The target was the urease accessory protein UreH from Sulfolobaceae, represented by a sequence that may cover only one domain: MKALLKVENSLIERTGSLNALFLGDTLMIVNPSEVLAHEDEIKISITSNGIITDQAFTKILSNSNVRITYEIKGNFLFIPHPILFYNNARAKIDTTFIVNQKAKIIEAYALGREGHGEKFEKGKIKAITKIYSSDGELLVFDVLRIEDKSYMKTVGSSGLITTYEIDGKEINIEKIPVNSEDVEEEWLKVR

The site consisted mainly of β-strands, with adjoining loop and helical residues. Variants of a 65-residue minibinder were ranked against it, each made from the best design so far. All structures and binding outcomes described here were computed, and none was measured experimentally.

The starting binder was: MEKEIVRLVDEKGESIDVKKRKDSPIKLKKGVFVVLNGKKYRVEFIGSAFSLKEDVDDLDDLEDF

Predicted complex (target, then binder):
Amino acid sequence: MKALLKVENSLIERTGSLNALFLGDTLMIVNPSEVLAHEDEIKISITSNGIITDQAFTKILSNSNVRITYEIKGNFLFIPHPILFYNNARAKIDTTFIVNQKAKIIEAYALGREGHGEKFEKGKIKAITKIYSSDGELLVFDVLRIEDKSYMKTVGSSGLITTYEIDGKEINIEKIPVNSEDVEEEWLKVR
Amino acid sequence: MEKEIVRLVDEKGESIDVKKRKDSPIKLKKGVFVVLNGKKYRVEFIGSAFSLKEDVDDLDDLEDF
Repeated sequence: MKALLKVENSLIERTGSLNALFLGDTLMIVNPSEVLAHEDEIKISITSNGIITDQAFTKILSNSNVRITYEIKGNFLFIPHPILFYNNARAKIDTTFIVNQKAKIIEAYALGREGHGEKFEKGKIKAITKIYSSDGELLVFDVLRIEDKSYMKTVGSSGLITTYEIDGKEINIEKIPVNSEDVEEEWLKVR
Repeated sequence: MEKEIVRLVDEKGESIDVKKRKDSPIKLKKGVFVVLNGKKYRVEFIGSAFSLKEDVDDLDDLEDF
């Protein structure tokens, strides 16, 4: 699947299976399958002054090699559900935020389904997040690279929640390592 | 390809050096937050082509995968 979703205020431009729904101040990204697999590529570009979320966990299946690109601009709360990486998943996630004045961003990743007996033992995940101020100044450069079991020594847990709070040039970054089966509960607490 | 040394300081005041291409679209400056595999740093210094450590990690390799 190759999908493009572009949302600028109330205007939606899209190709492929991704869609957007407006629910009051909330923009909900919809992937009907909730799954990315094979060589799936998605690009999501949003300008918003409201809440941005999605319908459910995005599941990155085994033996995949997927690419996700986010470009989010405005004054926003970005709270997508966690991304769940199956064992043997391969993914590259490139996220750019351009913050006019204020934003809160939550990124949540879960490796495997340990509560269901699946551990993440093989795979390759690269997630890069860049946060810019509206004048083009880089504020945050965040690189997460997981290859096989490397997360056991670097992150120390099978799940990671990052929160970024931006208020002009004031920046607060929190990293919350949790077990993969606890990622949803922790995500609910910090959103 | 010409590279520069970037010194990163963690919350405890301990530093590491990384190298990065000078022509990268990612423009680091003193004070930028750099997070590597969940560990938080700030850029302390950029510009020296001189590092005493020959096995300095390459920030471009983390970006380019």

In the starting model, the binder's third strand paired with target L139, F141 and V143 through backbone hydrogen bonds. Its loops, fourth strand and C-terminal helix supplied the surrounding contacts.

Trial 1 combined I26V and F33P, which pushed predicted binding downward. Shortening binder loop residue 26 preserved its contact with target F141 but removed that with K130. In the pairing strand, P33 lost the backbone hydrogen bond to target L139, consistent with proline's lack of an amide hydrogen, and no longer reached V140 or I173. Either replacement could have contributed, and neither was kept.

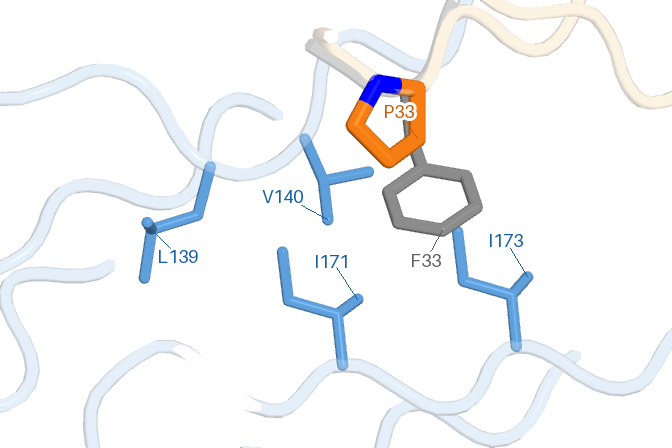
F33P beside target L139, V140, I171 and I173, with the old side chain in gray, the new one in orange and target residues in blue. Throughout, dashed lines are the polar contacts of just the one model drawn; the text follows the consensus of the predictions, so the two can differ.

Once V35I was made in trial 2, the binder was predicted to grip the target more tightly than the starting design did. Like valine, this strand residue formed backbone hydrogen bonds with target F141 and V143 and lay against D142 and K175. Isoleucine may have filled the space more fully while preserving the β-branching that suits a strand. Binder F65 also gained contact with target I125. V35I was carried forward.

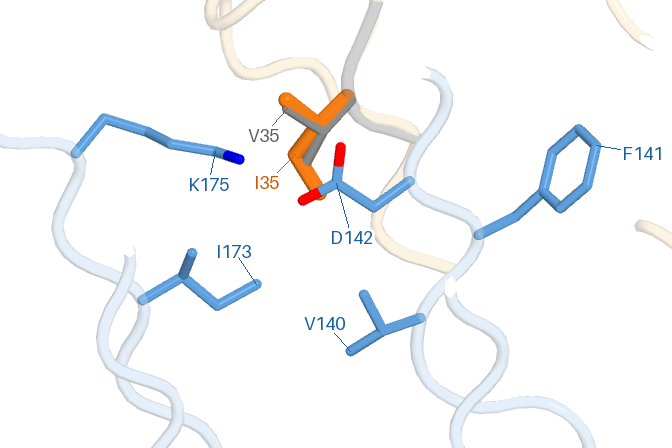
V35I with target V140, F141, D142, I173 and K175.

In trial 3, modelled engagement of the target by the E63L variant intensified. In the binder's helix, glutamate had rested against target I128 and F141, with a backbone hydrogen bond to K126. Leucine retained only the F141 contact, while binder L59 also settled against that ring. Exchanging a charge for a hydrocarbon plausibly suited this nonpolar patch, and E63L was kept.

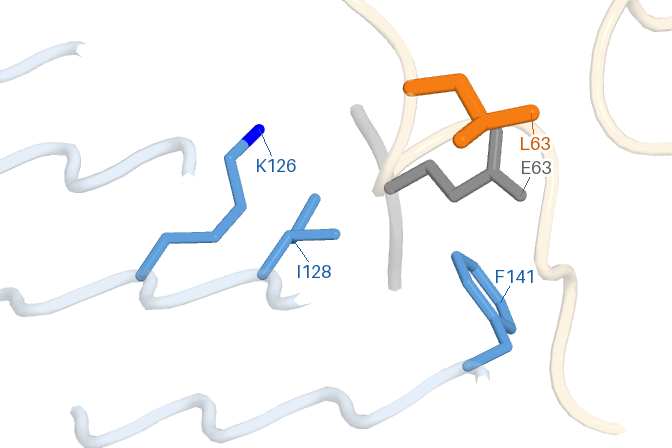
E63L with target K126, I128 and F141.

Following F33I and K40V in trial 4, the target was predicted to be bound about as well as by the best design so far. Binder I33 preserved the strand pairing and the contacts with target V140, I171 and I173. In the fourth strand, V40 lost lysine's packing and hydrogen bond with target I173 and only grazed K175, although binder I35 now reached I173. Opposing effects could have cancelled, and the pair was not retained.

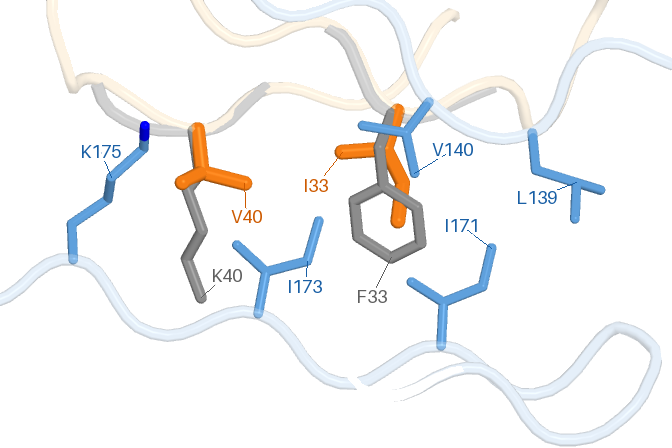
F33I and K40V with target L139, V140, I171, I173 and K175.

With K40G adopted in trial 5, the target was expected to be held more weakly. Lysine had lain along target I173 and hydrogen-bonded to its backbone, whereas glycine made no lasting contact. Binder L59 also left target F141. The lost contacts and glycine's poor strand propensity were both plausible causes, and lysine remained.

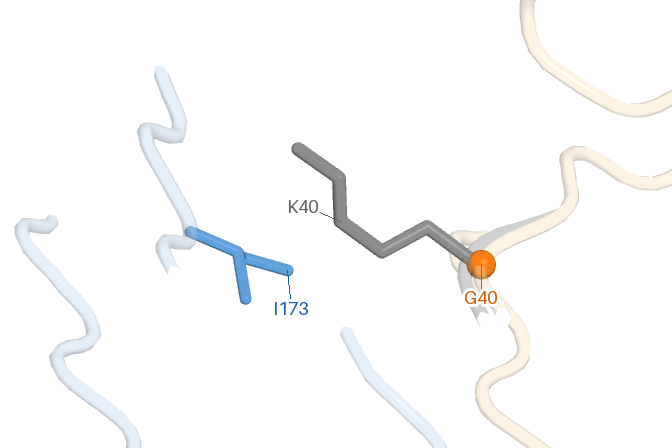
K40G with target I173.

In trial 6, I35Y drove predicted binding sharply downward. Tyrosine maintained the strand pairing and added target I173 to its neighbors, but binder K40 lost both its interactions with I173, and binder L59 lost target F141. The bulky ring may have crowded out the lysine. New backbone hydrogen bonds from binder L62 and D64 to target K126 evidently did not compensate, so I35 stayed.

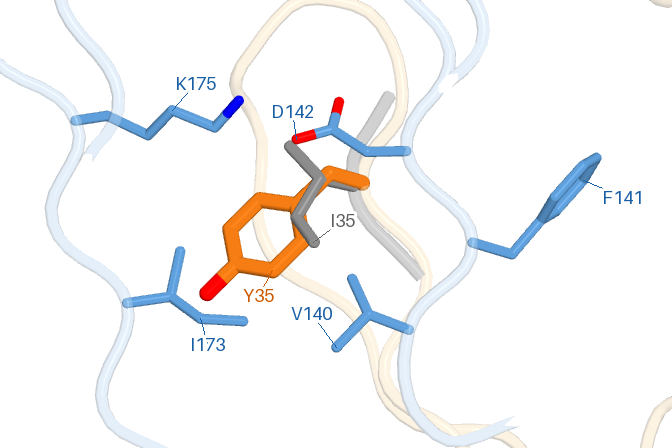
I35Y with target V140, F141, D142, I173 and K175.

Once I26S was made in trial 7, the modelled grip was far looser than that of the best design so far. Serine exchanged isoleucine's packing against target K130 for a hydrogen bond and still touched F141, while binder L59 withdrew from that ring. A small polar group was probably a poor substitute for nonpolar bulk over the lysine chain and aromatic ring. The replacement was discarded.

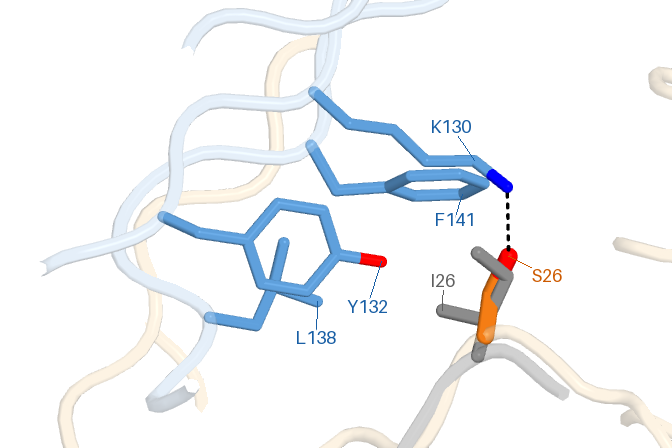
I26S with target K130, Y132, L138 and F141.

In trial 8, predicted engagement by the F33G variant waned greatly. The backbone hydrogen bonds to target L139 and F141 survived, but the side-chain contacts with V140, I171 and I173 vanished. This suggested that strand pairing needed the support of hydrophobic packing, although glycine's flexibility may have added to the cost. F33 was retained.

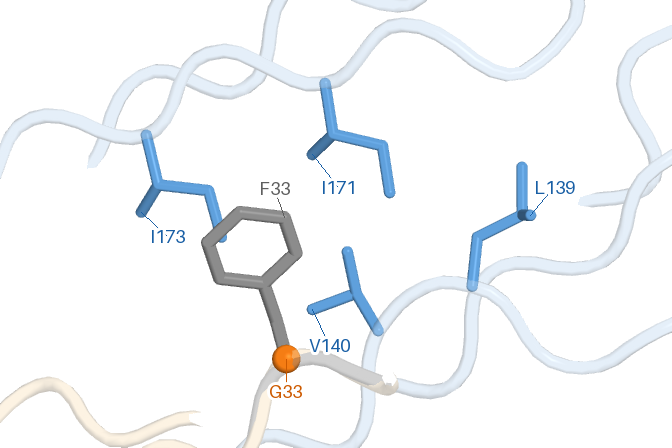
F33G with target L139, V140, I171 and I173.

Following K27N in trial 9, computed binding was about equal to that of the best design so far. Lysine and asparagine at this binder loop position each merely brushed target L138, which probably explained the tolerance. A new contact between binder L28 and target F141 brought no evident benefit, and K27N was not kept.

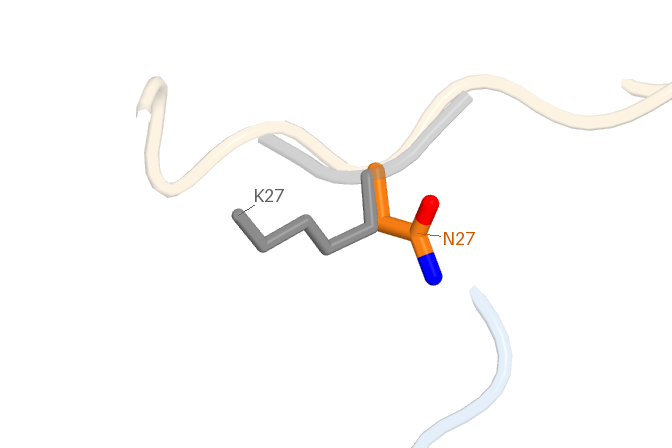
K27N, with no target residue near enough to be drawn.

With I46D and L63K adopted in trial 10, the target was expected to be held far more weakly. The variant could not be placed reliably on the target, so its contacts were unknown. Binder I46, in the fourth strand, had made no persistent target contact, and aspartate there may have disturbed the fold. L63K introduced a charge where leucine had met target F141. The effects could not be separated, and both replacements were dropped.

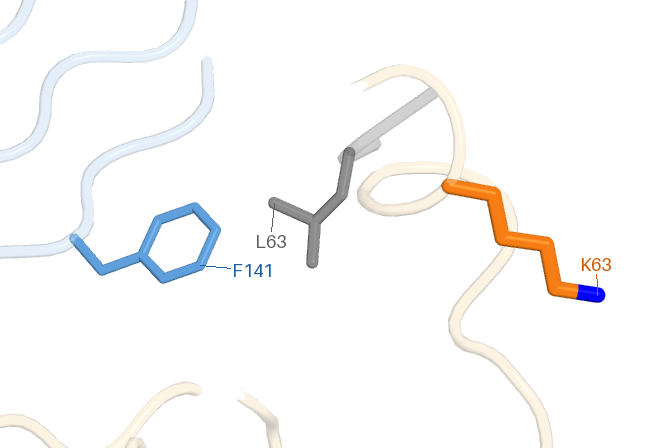
L63K with target F141.

In trial 11, V34N pushed predicted binding steeply downward. Valine sat in the binder's pairing strand but only skimmed target F141, and the variant yielded no trustworthy bound arrangement. Direct contacts therefore did not explain the loss. Asparagine, being polar and less suited to strands, may have undermined the structure presenting binder residues 33 and 35. V34 stayed.

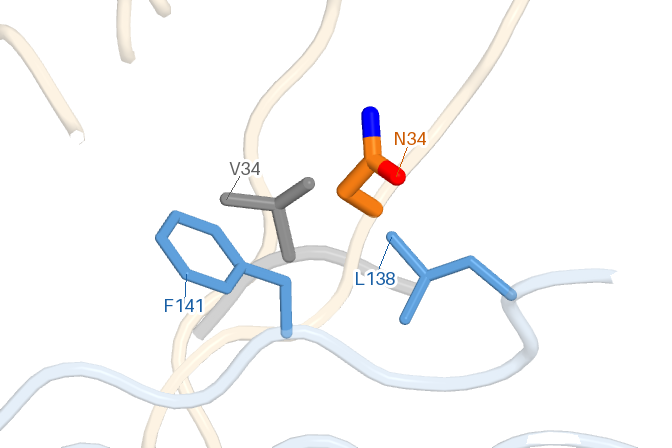
V34N, with the variant laid onto the earlier design's pose, beside target L138 and F141.

Once L36Y and K40L were made in trial 12, the binder was predicted to grip the target far more loosely. In the third strand, Y36 lost leucine's faint contact with target V143, while L40 gave up the hydrogen bond to target I173 and scarcely reached that residue. Binder N37 also lost its hydrogen bond to target R145, and binder L59 its contact with F141. Neither replacement could be singled out, and neither was kept.

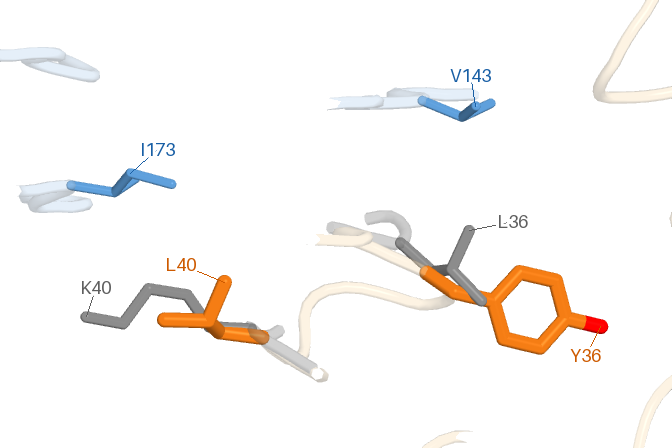
K40L and L36Y with target V143 and I173.

In trial 13, modelled engagement by the K40E variant waned. Glutamate made only glancing contact with target I173 and, unlike lysine, could not donate a side-chain hydrogen bond to its backbone. As with glycine, losing these interactions without a substitute seemed the likely cause. The replacement was set aside.

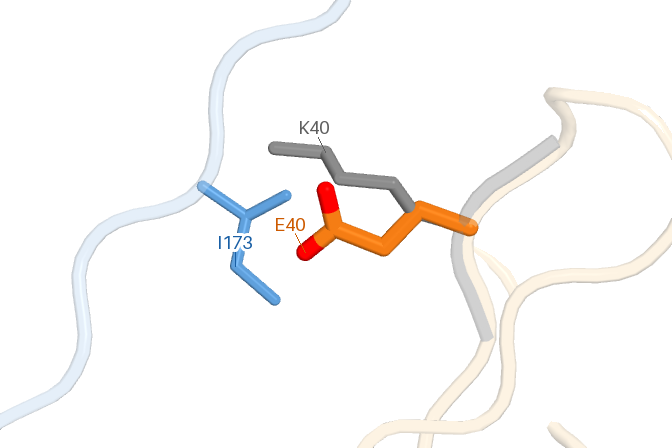
K40E with target I173.

Following L63M in trial 14, the target was predicted to be bound about as well as before. Methionine kept the contact with target F141 and added one with I128 and a backbone hydrogen bond to K126, whereas binder L59 lost F141. The patch appeared to accept either nonpolar side chain, and L63 remained.

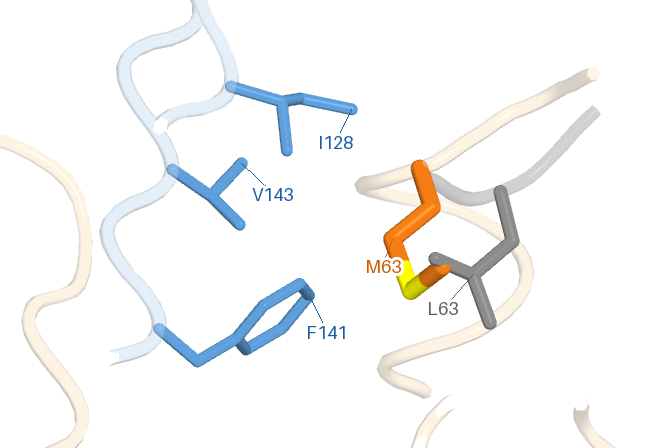
L63M, with the old binder laid onto the new pose, beside target I128, F141 and V143.

With K40I and D57I adopted in trial 15, the target was expected to be held more tightly. Binder I40 lacked lysine's hydrogen bond but lay against both target I173 and K175, a fit that valine and leucine had not achieved. Binder loop residue 57 had no sustained target contact before or after, so any contribution from it was probably indirect. The gain could not be assigned to either alone, and both were carried forward.

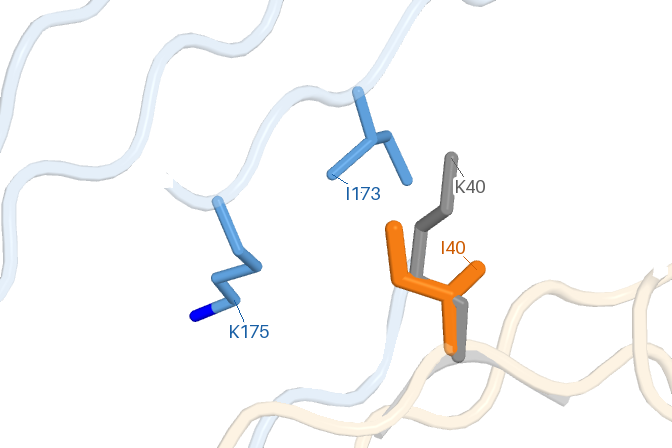
K40I with target I173 and K175.

In trial 16, L62W pushed predicted binding upward. From the binder's helix, leucine had only grazed target K126, V143 and R145, whereas tryptophan rested against V143 and R145. The broad indole probably spanned the gap better, offering a surface suited to both valine and arginine. Binder F65 gained contact with target I146, while binder L63 lost I128. L62W was kept.

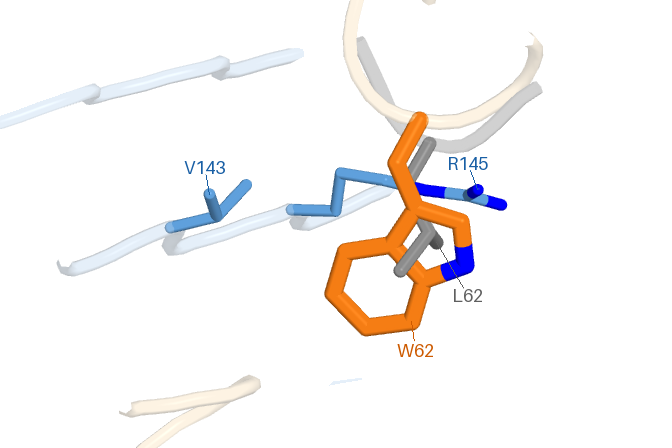
L62W with target V143 and R145.

Once I35M was made in trial 17, the modelled grip was about as tight as that of the best design so far. Methionine preserved the existing contacts and also reached target I173. Binder L36 and N37 gained contacts too, without a net advantage. A flexible chain may have fitted where the rigid tyrosine ring had not. I35 was retained.

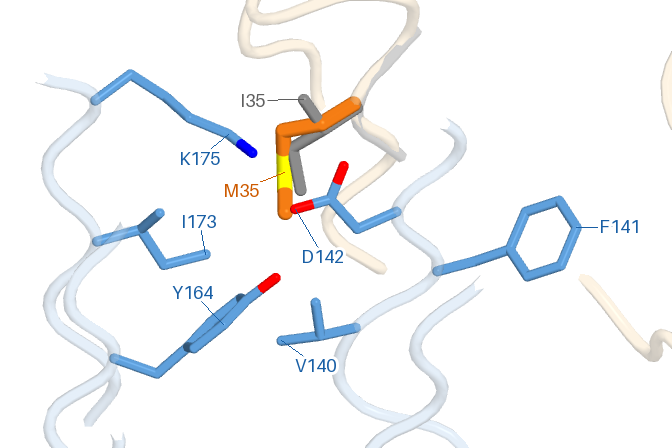
I35M with target V140, F141, D142, Y164, I173 and K175.

In trial 18, predicted engagement by the N37Y variant declined. In the loop just beyond the pairing strand, asparagine had hydrogen-bonded to the backbones of target V143 and R145. Tyrosine lost both bonds and kept only the contact with T154. New contacts from binder L36, W62 and L63 apparently did not offset the loosened end of the pairing, and N37 stayed.

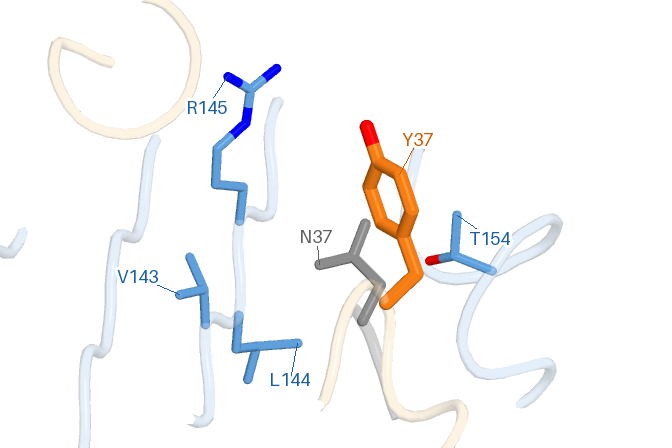
N37Y with target V143, L144, R145 and T154.

The best design overall was that of trial 16, which carried V35I, K40I, D57I, L62W and E63L. Its predicted binding ranked far above that of the start, and its interface was modelled with confidence. Its sequence was: MEKEIVRLVDEKGESIDVKKRKDSPIKLKKGVFVILNGKIYRVEFIGSAFSLKEDVIDLDDWLDF

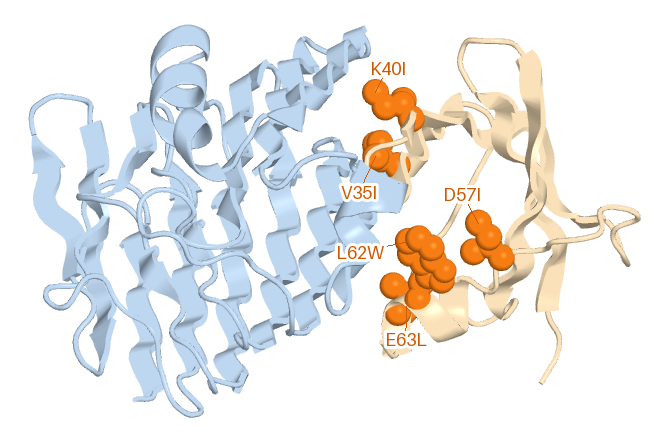
The whole final complex, with the target in pale blue, the binder in pale orange and side chains differing from the start as orange spheres.

Taken together, the predictions favored a binder strand paired with target L139, F141 and V143 and flanked by nonpolar packing. Binder position 33 was best served by a hydrophobic side chain over target V140, I171 and I173, namely phenylalanine or possibly isoleucine. Valine was preferred to asparagine at binder position 34, isoleucine or methionine suited 35, and asparagine at 37 secured the end of the pairing. Around this strand, the models favored isoleucine at 26 and leucine or methionine at 63 against target F141, and tryptophan at 62 against target V143 and R145. Binder position 40 did best when in firm contact with target I173, as with isoleucine, though that was tested only alongside D57I.

The predictions argued against glycine at binder positions 33 and 40, serine at 26, asparagine at 34, tyrosine at 35 or 37, and glutamate at 40 or 63. Proline at 33 and lysine at 63 were chemically suspect as well, but appeared only in paired replacements. Added bulk was favored where it seemed to fill available space while leaving the strand pairing intact.